# Side-chain substitutions in a minibinder against a DUF4440 protein

The target is a DUF4440 domain-containing protein from Gammaproteobacteria.

Target sequence: MKQLSEIRSNWHNSFLRGDVEILKDIEMPSFKAVNELGIECRDARYSTINKRVSDGRWFKSSVYASDVSLDILELGDTCIITGLGEIRSKDSTIRRIFFSEIWIKINEGWKINQIHTSNANI

Starting minibinder: SLEALEEIYNHSENIAFDAFMYWLDYLEEHGLDDLEDEDAAEEARRIFDEIMDVLLELKRENQ

Co-folded model of the target and the binder:
């Protein structure tokens, strides 16, 4: 579980930094992000992220992800992580998100295959 | 603007992601992107909620 925790933290940080190469390494080719507005594939957003980082239009370095609560269900080479998280800057909460994540352990390590999110009230 | 959000809703492959990008741009345009400032963060959260409300209403109207 510590290895998954470290990889998951790296996944959060790579998104907030806009590091598409690390994102591509952690997200499965079949990765789906599901939310109130629809189902989103990983590849469609990578070029947007790269362009915005290159233009200086991405998150400031003070922005970070933090988990308020987690529940982890281990099913062999699959882990389901469910909880409540926040995107924060210093002491301020910017967004609060309910989530459910499906992580799969393969030879290269843990990869994420799906996330379900919805906005939570602050 | 409502026109921009309608465009996102009707034409984006990744509506939530593009709404998030629209939100970031809106904050920068209006001087609200210093999110360490609690007043800016509070206004940013309000604006995000408004964007989501518009998009969710568009979704309900098209069901």
């Amino acid at each position: 579980m510590k290895q998954l925790s470290e990889i998951r933290s790296n996944w959060h940080n790579s998104f907030l930094r806009g590091d598409v190469e690390i994102l591509k390494d952690i997200e499965m080719p079949s990765f789906k992000a599901v939310n109130e507005l629809g189902i989103e594939c990983r590849d469609a957003r990578y070029s947007t992220i790269n362009k915005r980082v290159s233009d200086g239009r991405w998150f400031k370095s003070s922005v970070y992800a933090s988990d308020v609560s987690l529940d982890i269900l281990e099913l062999g080479d699959t882990c389901i992580i469910t909880g409540l998280g926040e995107i924060r800057s210093k002491d301020s909460t910017i967004r609060r998100i309910f989530f459910s994540e499906i992580w799969i352990k393969i030879n290269e390590g843990w990869k994420i295959n799906q996330i379900h999110t919805s906005n939570a009230n602050i | 603007s409502l026109e921009a959000l309608e465009e996102i809703y009707n034409h984006s492959e990744n509506i939530a992601f593009d709404a998030f990008m629209y939100w970031l741009d809106y904050l920068e345009e209006h001087g609200l992107d210093d999110l360490e400032d609690e007043d800016a963060a509070e206004e940013a959260r309000r604006i995000f909620d408004e964007i989501m409300d518009v998009l969710l209403e568009l979704k309900r109207e098209n069901q």

Every structure and every effect on binding described here is predicted by computation, and none has been measured.

## 1. L24M, A41V and M52L

The first mutant carries L24M, A41V and M52L, and it ranks lower than its parent, the starting design. Each new side chain finds an additional partner on the target: M24 adds W58 to F59, V41 settles against S92 and I94, and L52 adds N119 to L37. However, binder E38 loses its hydrogen bond to target S92, which may outweigh the extra packing. The starting design remains the parent until a mutant outranks it.

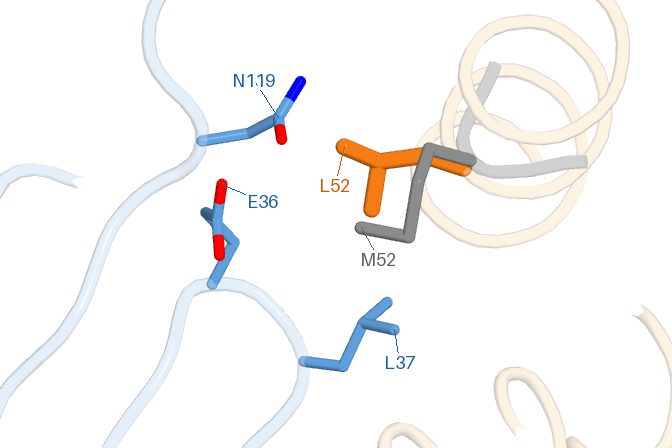
M52L is shown with the old side chain in gray, the new one in orange, and target E36, L37 and N119 in blue. Only one of the repeated predictions is pictured each time, with dashes for its possible hydrogen bonds; the text counts only contacts that most of the models share.

## 2. M21W and D25P

Placing M21W and D25P in the binder's second helix brings a large predicted loss. In the parent, M21 lies against target R52 and W58, while D25 forms salt bridges with target R52 and R57. The mutant cannot be placed reliably, so the explanation is an inference: proline removes the charge and tends to disrupt a helix, and tryptophan may be too bulky.

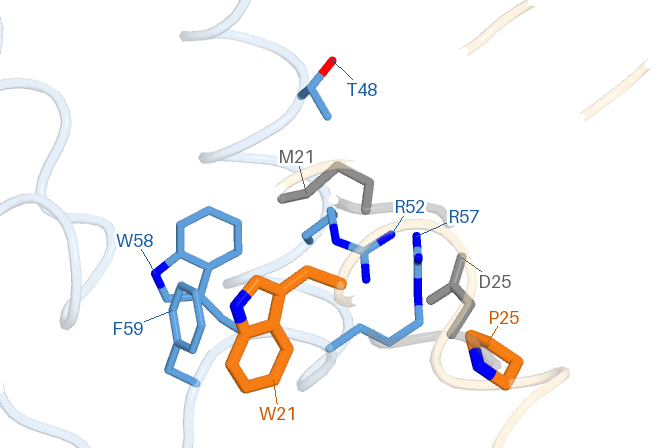
M21W and D25P are overlaid on the parent's pose near target R52, R57 and W58.

## 3. L24W, D33N and R45F

With L24W, D33N and R45F, the binder is predicted to bind far worse. W24 reaches target I94 as well as F59, and F45 lies along target I94, R95, R96 and N121. Yet neutral N33 gives up the salt bridge to target K60, and F45 cannot reproduce the arginine's hydrogen bond to the target's T93 backbone. Target S92 gains a bond from the binder's L35 backbone but loses the one from E38. Aromatic packing seems a poor exchange for these polar links.

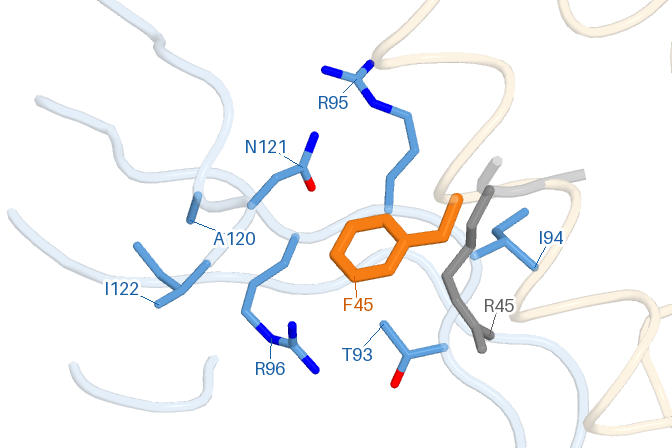
Binder substitution R45F appears beside target T93, I94, R95, R96 and N121.

## 4. F17Y and D25E

The conservative pair F17Y and D25E comes out far behind in the prediction. The parent's F17 sits among target R45, T48, I49 and W58, with its backbone hydrogen-bonded to target E40. No dependable structure emerges for the mutant. An added hydroxyl may be hard to bury in that pocket, or the longer acid may meet target R52 and R57 less neatly.

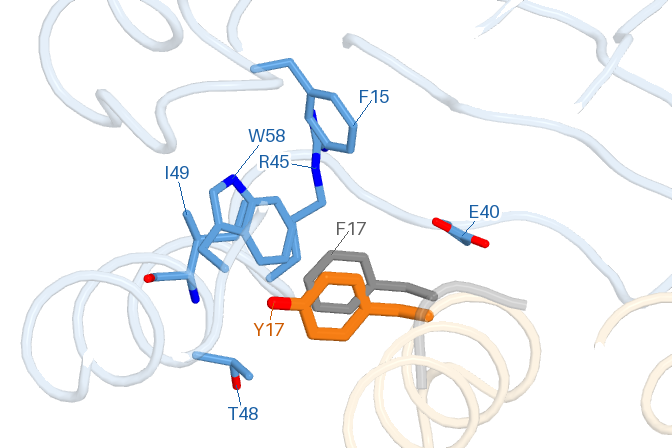
F17Y is drawn among target F15, E40, R45, T48, I49 and W58.

## 5. N14Q and I15P

N14Q and I15P alter the entrance to the second helix, and predicted affinity is much lower. Q14 keeps its contact with target E40, reaches A44, and hydrogen-bonds to the target's T48 and R45 backbone. P15 still touches target L37 but, lacking an amide hydrogen, loses the backbone bond to E40. That loss or the rigidity of proline may be responsible, although the two substitutions cannot be separated here.

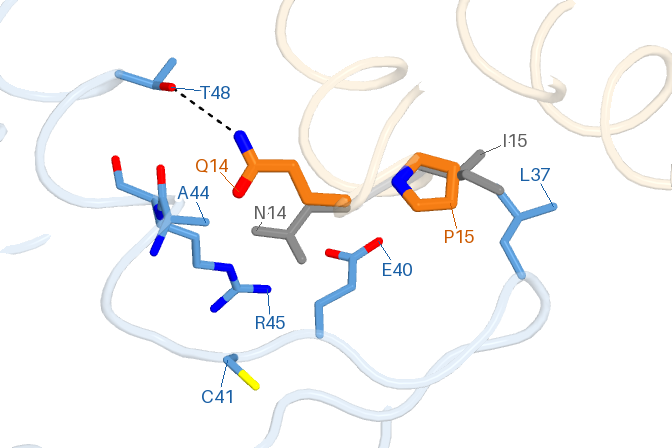
N14Q and I15P are shown with target L37, E40, A44, R45 and T48.

## 6. I15F and R45V

A mutant combining I15F and R45V ranks far lower, and its position on the target is uncertain. In the parent, I15 rests on target L37, while binder R45 bonds to the target's T93 backbone and touches I94 and I122. Valine has no side-chain donor for that bond, and a phenyl ring may fit poorly against L37.

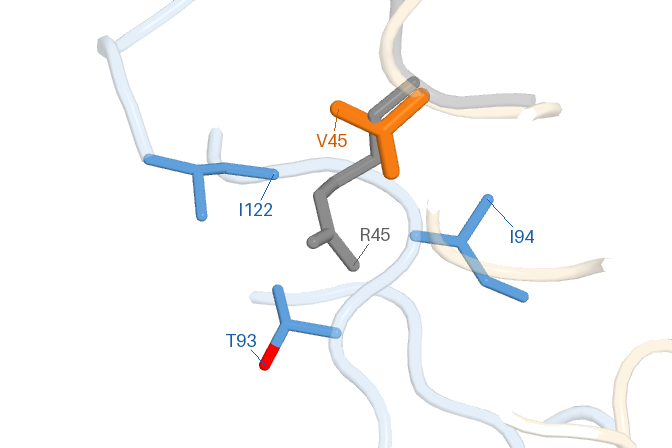
Binder substitution R45V is seen next to target T93, I94 and I122.

## 7. M21D and F48Y

M21D together with F48Y produces a large predicted loss. Only the parent's contacts can be trusted: M21 meets target R52 and W58, and F48, in the third helix, meets target R95 and N119. Although aspartate might seem a natural partner for R52, it probably lacks the nonpolar reach to cover W58. The tyrosine hydroxyl could carry a cost of its own.

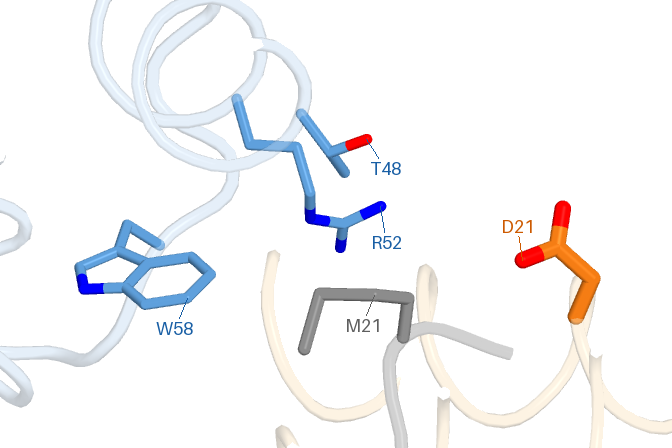
M21D is superimposed on the parent's pose beside target T48, R52 and W58.

## 8. F17S and R45I

The F17S, R45I mutant is predicted to bind much worse. S17 keeps the backbone bond to target E40 and the contact with target R45, but leaves T48, I49 and W58. Its neighbours I15 and A16 lose their backbone bonds to E40, suggesting that a filled pocket helps seat this segment. I45 touches target T93 and I94 without a hydrogen bond, and binder E38 releases target S92. New contacts, including a salt bridge from binder E28 to target R57, apparently fail to compensate.

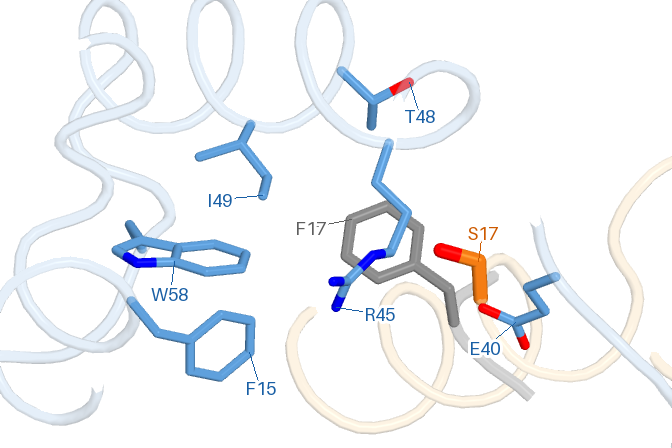
F17S is pictured with target E40, R45, T48, I49 and W58.

## 9. L24R and F48W

Introducing L24R and F48W leaves predicted affinity far lower. R24 stays against target F59 and adds a hydrogen bond to the W58 backbone, while W48 keeps target R95 but loses N119. Elsewhere, binder A16 parts from target L37, and binder F20 from target F15. The larger side chains may be nudging the binder out of its close fit.

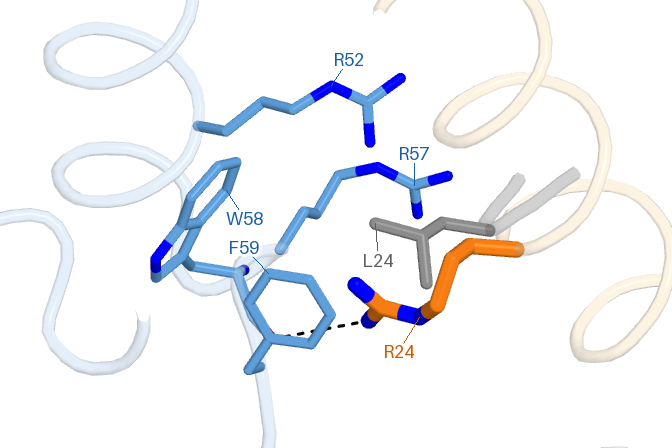
L24R is shown alongside target R52, R57, W58 and F59.

## 10. F48N and L56F

F48N and L56F, both in the third helix, put the mutant far behind in the prediction, with no well-defined complex. Asparagine presumably cannot replace the broad face that F48 offers target R95 and N119. Phenylalanine may also be awkward where L56 fits against the target loop bearing E36 and L37.

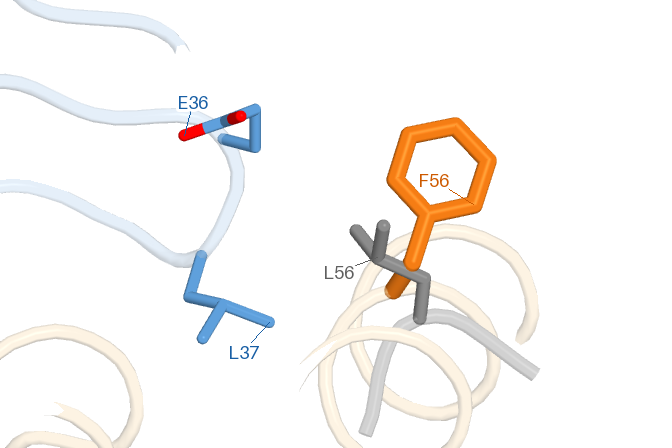
L56F is laid onto the parent's pose next to target E36 and L37.

## 11. E13F, L35R and E36K

The binder loop substitutions E13F, L35R and E36K give a large predicted loss. In the parent, E13 only grazes the target, L35 contacts target I94, and binder E36 hydrogen-bonds to target S62 while lying against K90. The new contacts are unresolved, but adding positive charges near target K60 and K90 plausibly causes repulsion.

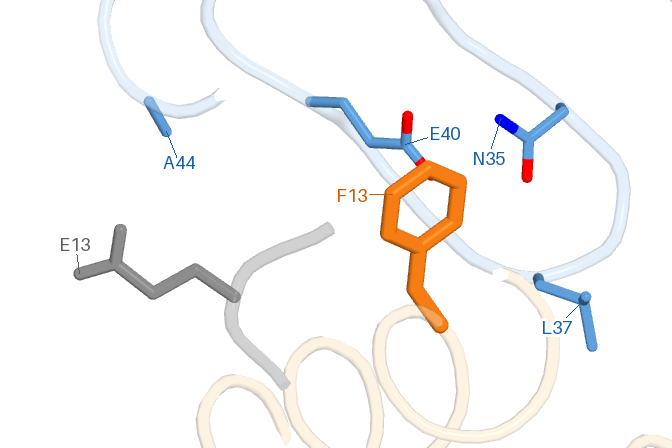
E13F is modelled on the parent's pose with target N35, L37, E40 and A44.

## 12. F17W and E36Y

When the binder receives F17W and E36Y, it ranks much lower and adopts no reliable orientation. Tryptophan may overfill the space that F17 occupies between target R45, T48, I49 and W58. Tyrosine, meanwhile, removes an acid from beside target S62 and K90, so either substitution could account for the result.

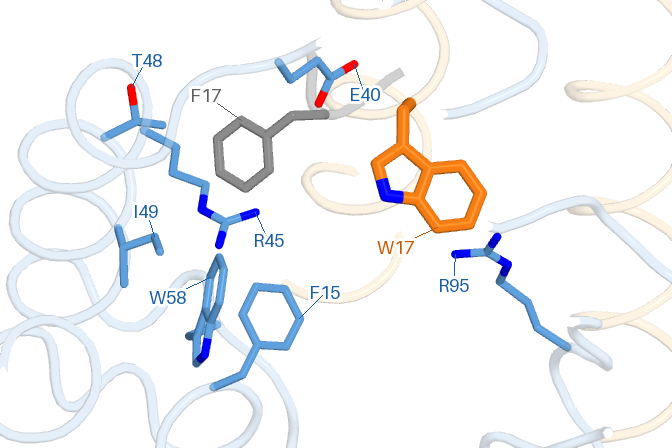
F17W is overlaid on the parent's pose amid target F15, R45, T48, I49 and W58.

## 13. N14Q and E36K

N14Q and E36K return as a pair, and the mutant is predicted to bind far worse. Its placement is too doubtful to tell whether Q14 makes the hydrogen bonds seen in mutant 5. Charge reversal beside target K90 is again a reasonable suspect, but both substitutions have so far appeared only in mutants with large predicted losses.

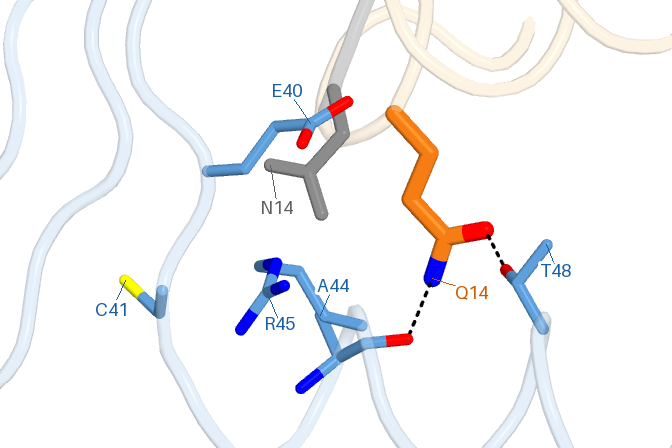
N14Q is displayed near target E40, C41, A44, R45 and T48.

## 14. F20Y and E36M

Predicted affinity is much lower with F20Y and E36M. The parent's F20 lies between target F15, F59 and R95, where there may be little room to extend the ring with a hydroxyl. Methionine at binder position 36 drops the carboxylate near target S62 and K90. Without a trustworthy model of the complex, both explanations remain tentative.

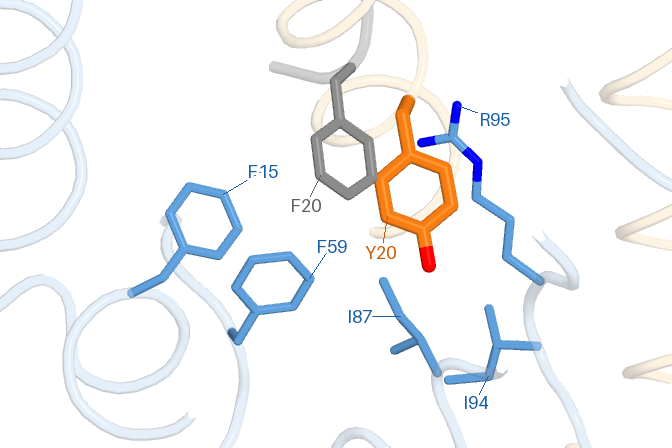
F20Y is drawn with target F15, F59, I87, I94 and R95.

## 15. F17Q, D25Q and L56Y

The triple mutant F17Q, D25Q, L56Y comes out far behind in the prediction, and its binding geometry is unclear. Judging from the parent, Q17 brings a polar amide toward target I49 and W58, Q25 cannot form salt bridges with target R52 and R57, and Y56 adds bulk against target L37. Any of these could contribute.

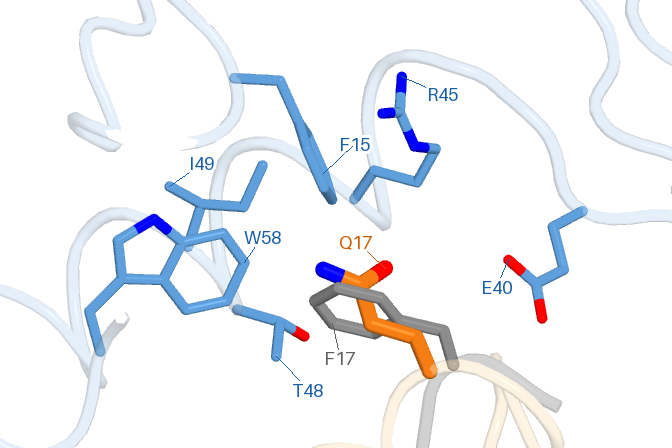
F17Q appears among target F15, E40, R45, T48, I49 and W58.

## 16. D25L and A41F

D25L and A41F lead to a large predicted loss, leaving no convincing bound structure. Leucine offers no charge to target R52 and R57, and phenylalanine may crowd the spot where A41 just brushes target S92. Every replacement of D25 has accompanied a steep drop in rank, which suggests that its salt bridges matter, though none was made alone.

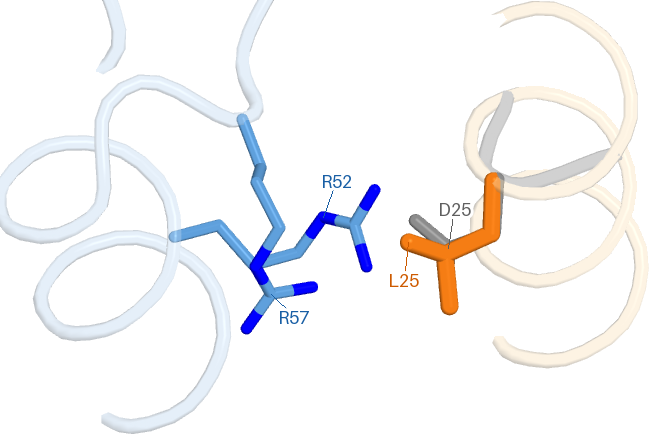
D25L is placed on the parent's pose facing target R52 and R57.

## 17. F20E and E36D

With F20E and E36D, the binder comes out ahead in the prediction. E20 gives up target F15 but retains F59, and it turns the contact with target R95 into a salt bridge. D36 remains against target K90 while its hydrogen bond moves from S62 to S89. Binder M21 gains a backbone hydrogen bond with target R52 and D33 nestles against target K60, although A16 loses touch with target L37.

Glutamate may suit position 20 because its methylene groups can meet F59 while its tip pairs with the arginine. Aspartate, unlike the earlier replacements at 36, preserves the negative charge. The credit cannot be divided, and both substitutions pass into the new parent.

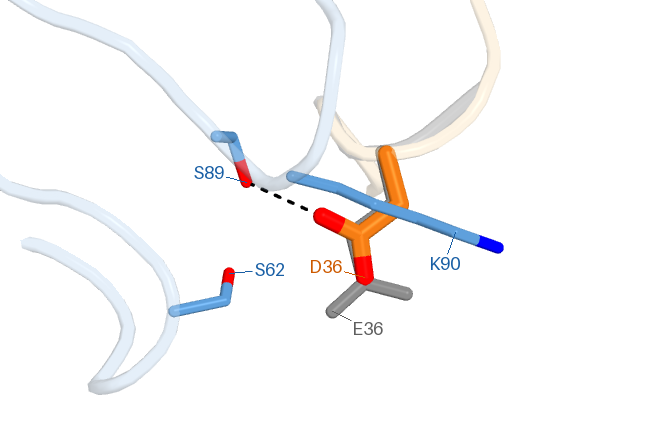
Binder substitution E36D is shown with target S62, S89 and K90.

## 18. E13W and D37Q

Adding E13W and D37Q gives a mutant that ranks far lower than the new parent and cannot be positioned with confidence. Both loop residues are peripheral in the parent, where E13 skims target I39 and A44, and D37 skims target S92. Such slight contacts do not explain the size of the predicted loss, and the parent is retained.

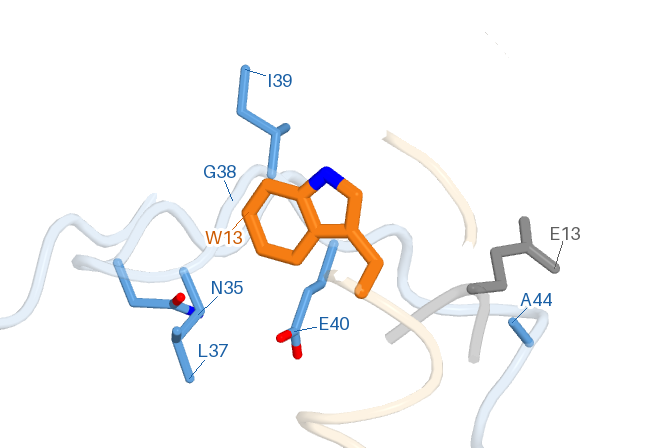
E13W is superimposed on the parent's pose near target L37, I39, E40 and A44.

## 19. A16E, F17L and L35Y

A16E, F17L and L35Y together yield a predicted gain. E16 keeps its backbone bond to target E40, lies against N35 and L37, and forms a salt bridge with target R95, despite approaching the like charge of E40. L17 gives up target I49 and W58 but retains F15, R45, T48 and its own backbone bond to E40. Y35 extends beyond target I94 to V63 and S89 and makes a backbone hydrogen bond with S92. Binder N14 and D33 also gain hydrogen bonds, to target A44 and K60 respectively.

The added salt bridge and broader loop contact may outweigh the reduced packing at 17, so leucine could be either helpful or merely tolerated. All three substitutions are kept.

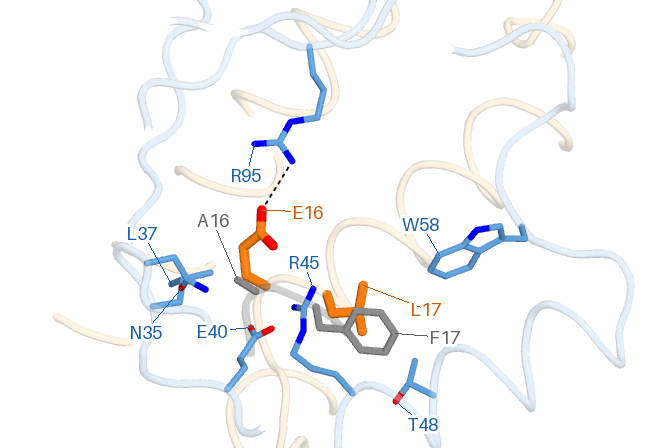
F17L and A16E are pictured with target N35, L37, E40, R45, T48 and R95.

## What the predictions favor

The best design is mutant 19, which carries A16E, F17L, E20 in place of F20, L35Y and E36D and is predicted to bind far better than the starting design.

Final sequence: SLEALEEIYNHSENIELDAEMYWLDYLEEHGLDDYDDEDAAEEARRIFDEIMDVLLELKRENQ

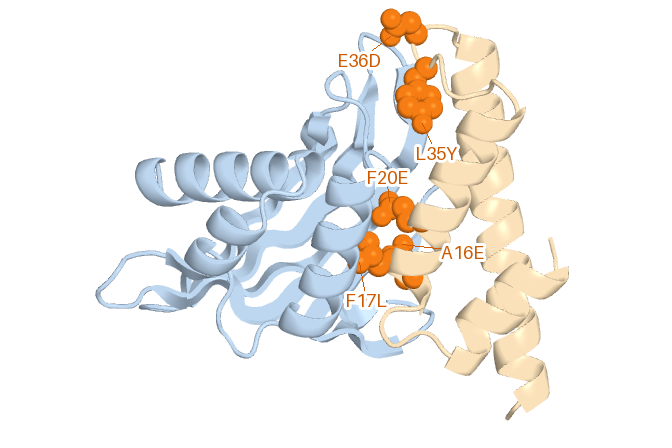
The whole final complex shows the target in pale blue, the binder in pale orange, and side chains that differ from the start as orange spheres.

The predictions favor a binder that meets this target's basic residues with acids: glutamates at 16 and 20 for target R95, aspartate at 25 for R52 and R57, aspartate at 33 for K60, and an acid at 36 beside K90. They also favor backbone hydrogen bonds from the start of the second helix to target E40, and side-chain bonds from binder E38 and R45 to target S92 and the T93 backbone.

Nonpolar side chains, mostly of moderate size, complete the interface. Binder I15, M52, L55 and L56 gather around target L37, and M21 and L24 cover W58 and F59. Leucine or phenylalanine at 17 sits by target F15 and T48, while binder F48 rests on R95 and N119. Loop position 35 has room for a tyrosine spanning target V63, S89 and I94.

The predictions disfavor proline in the second helix, positive charge at binder 35 and 36, removal of the acids at 25, 33 and 36, replacement of binder R45 or F48, and polar or oversized residues at 17 and 21. Aromatic replacements at 13, 15, 24, 41 and 56 also accompany predicted losses. Because every mutant combines substitutions, these preferences are inferred from recurring patterns, the clearest being that additional contacts count for little when established ones are lost.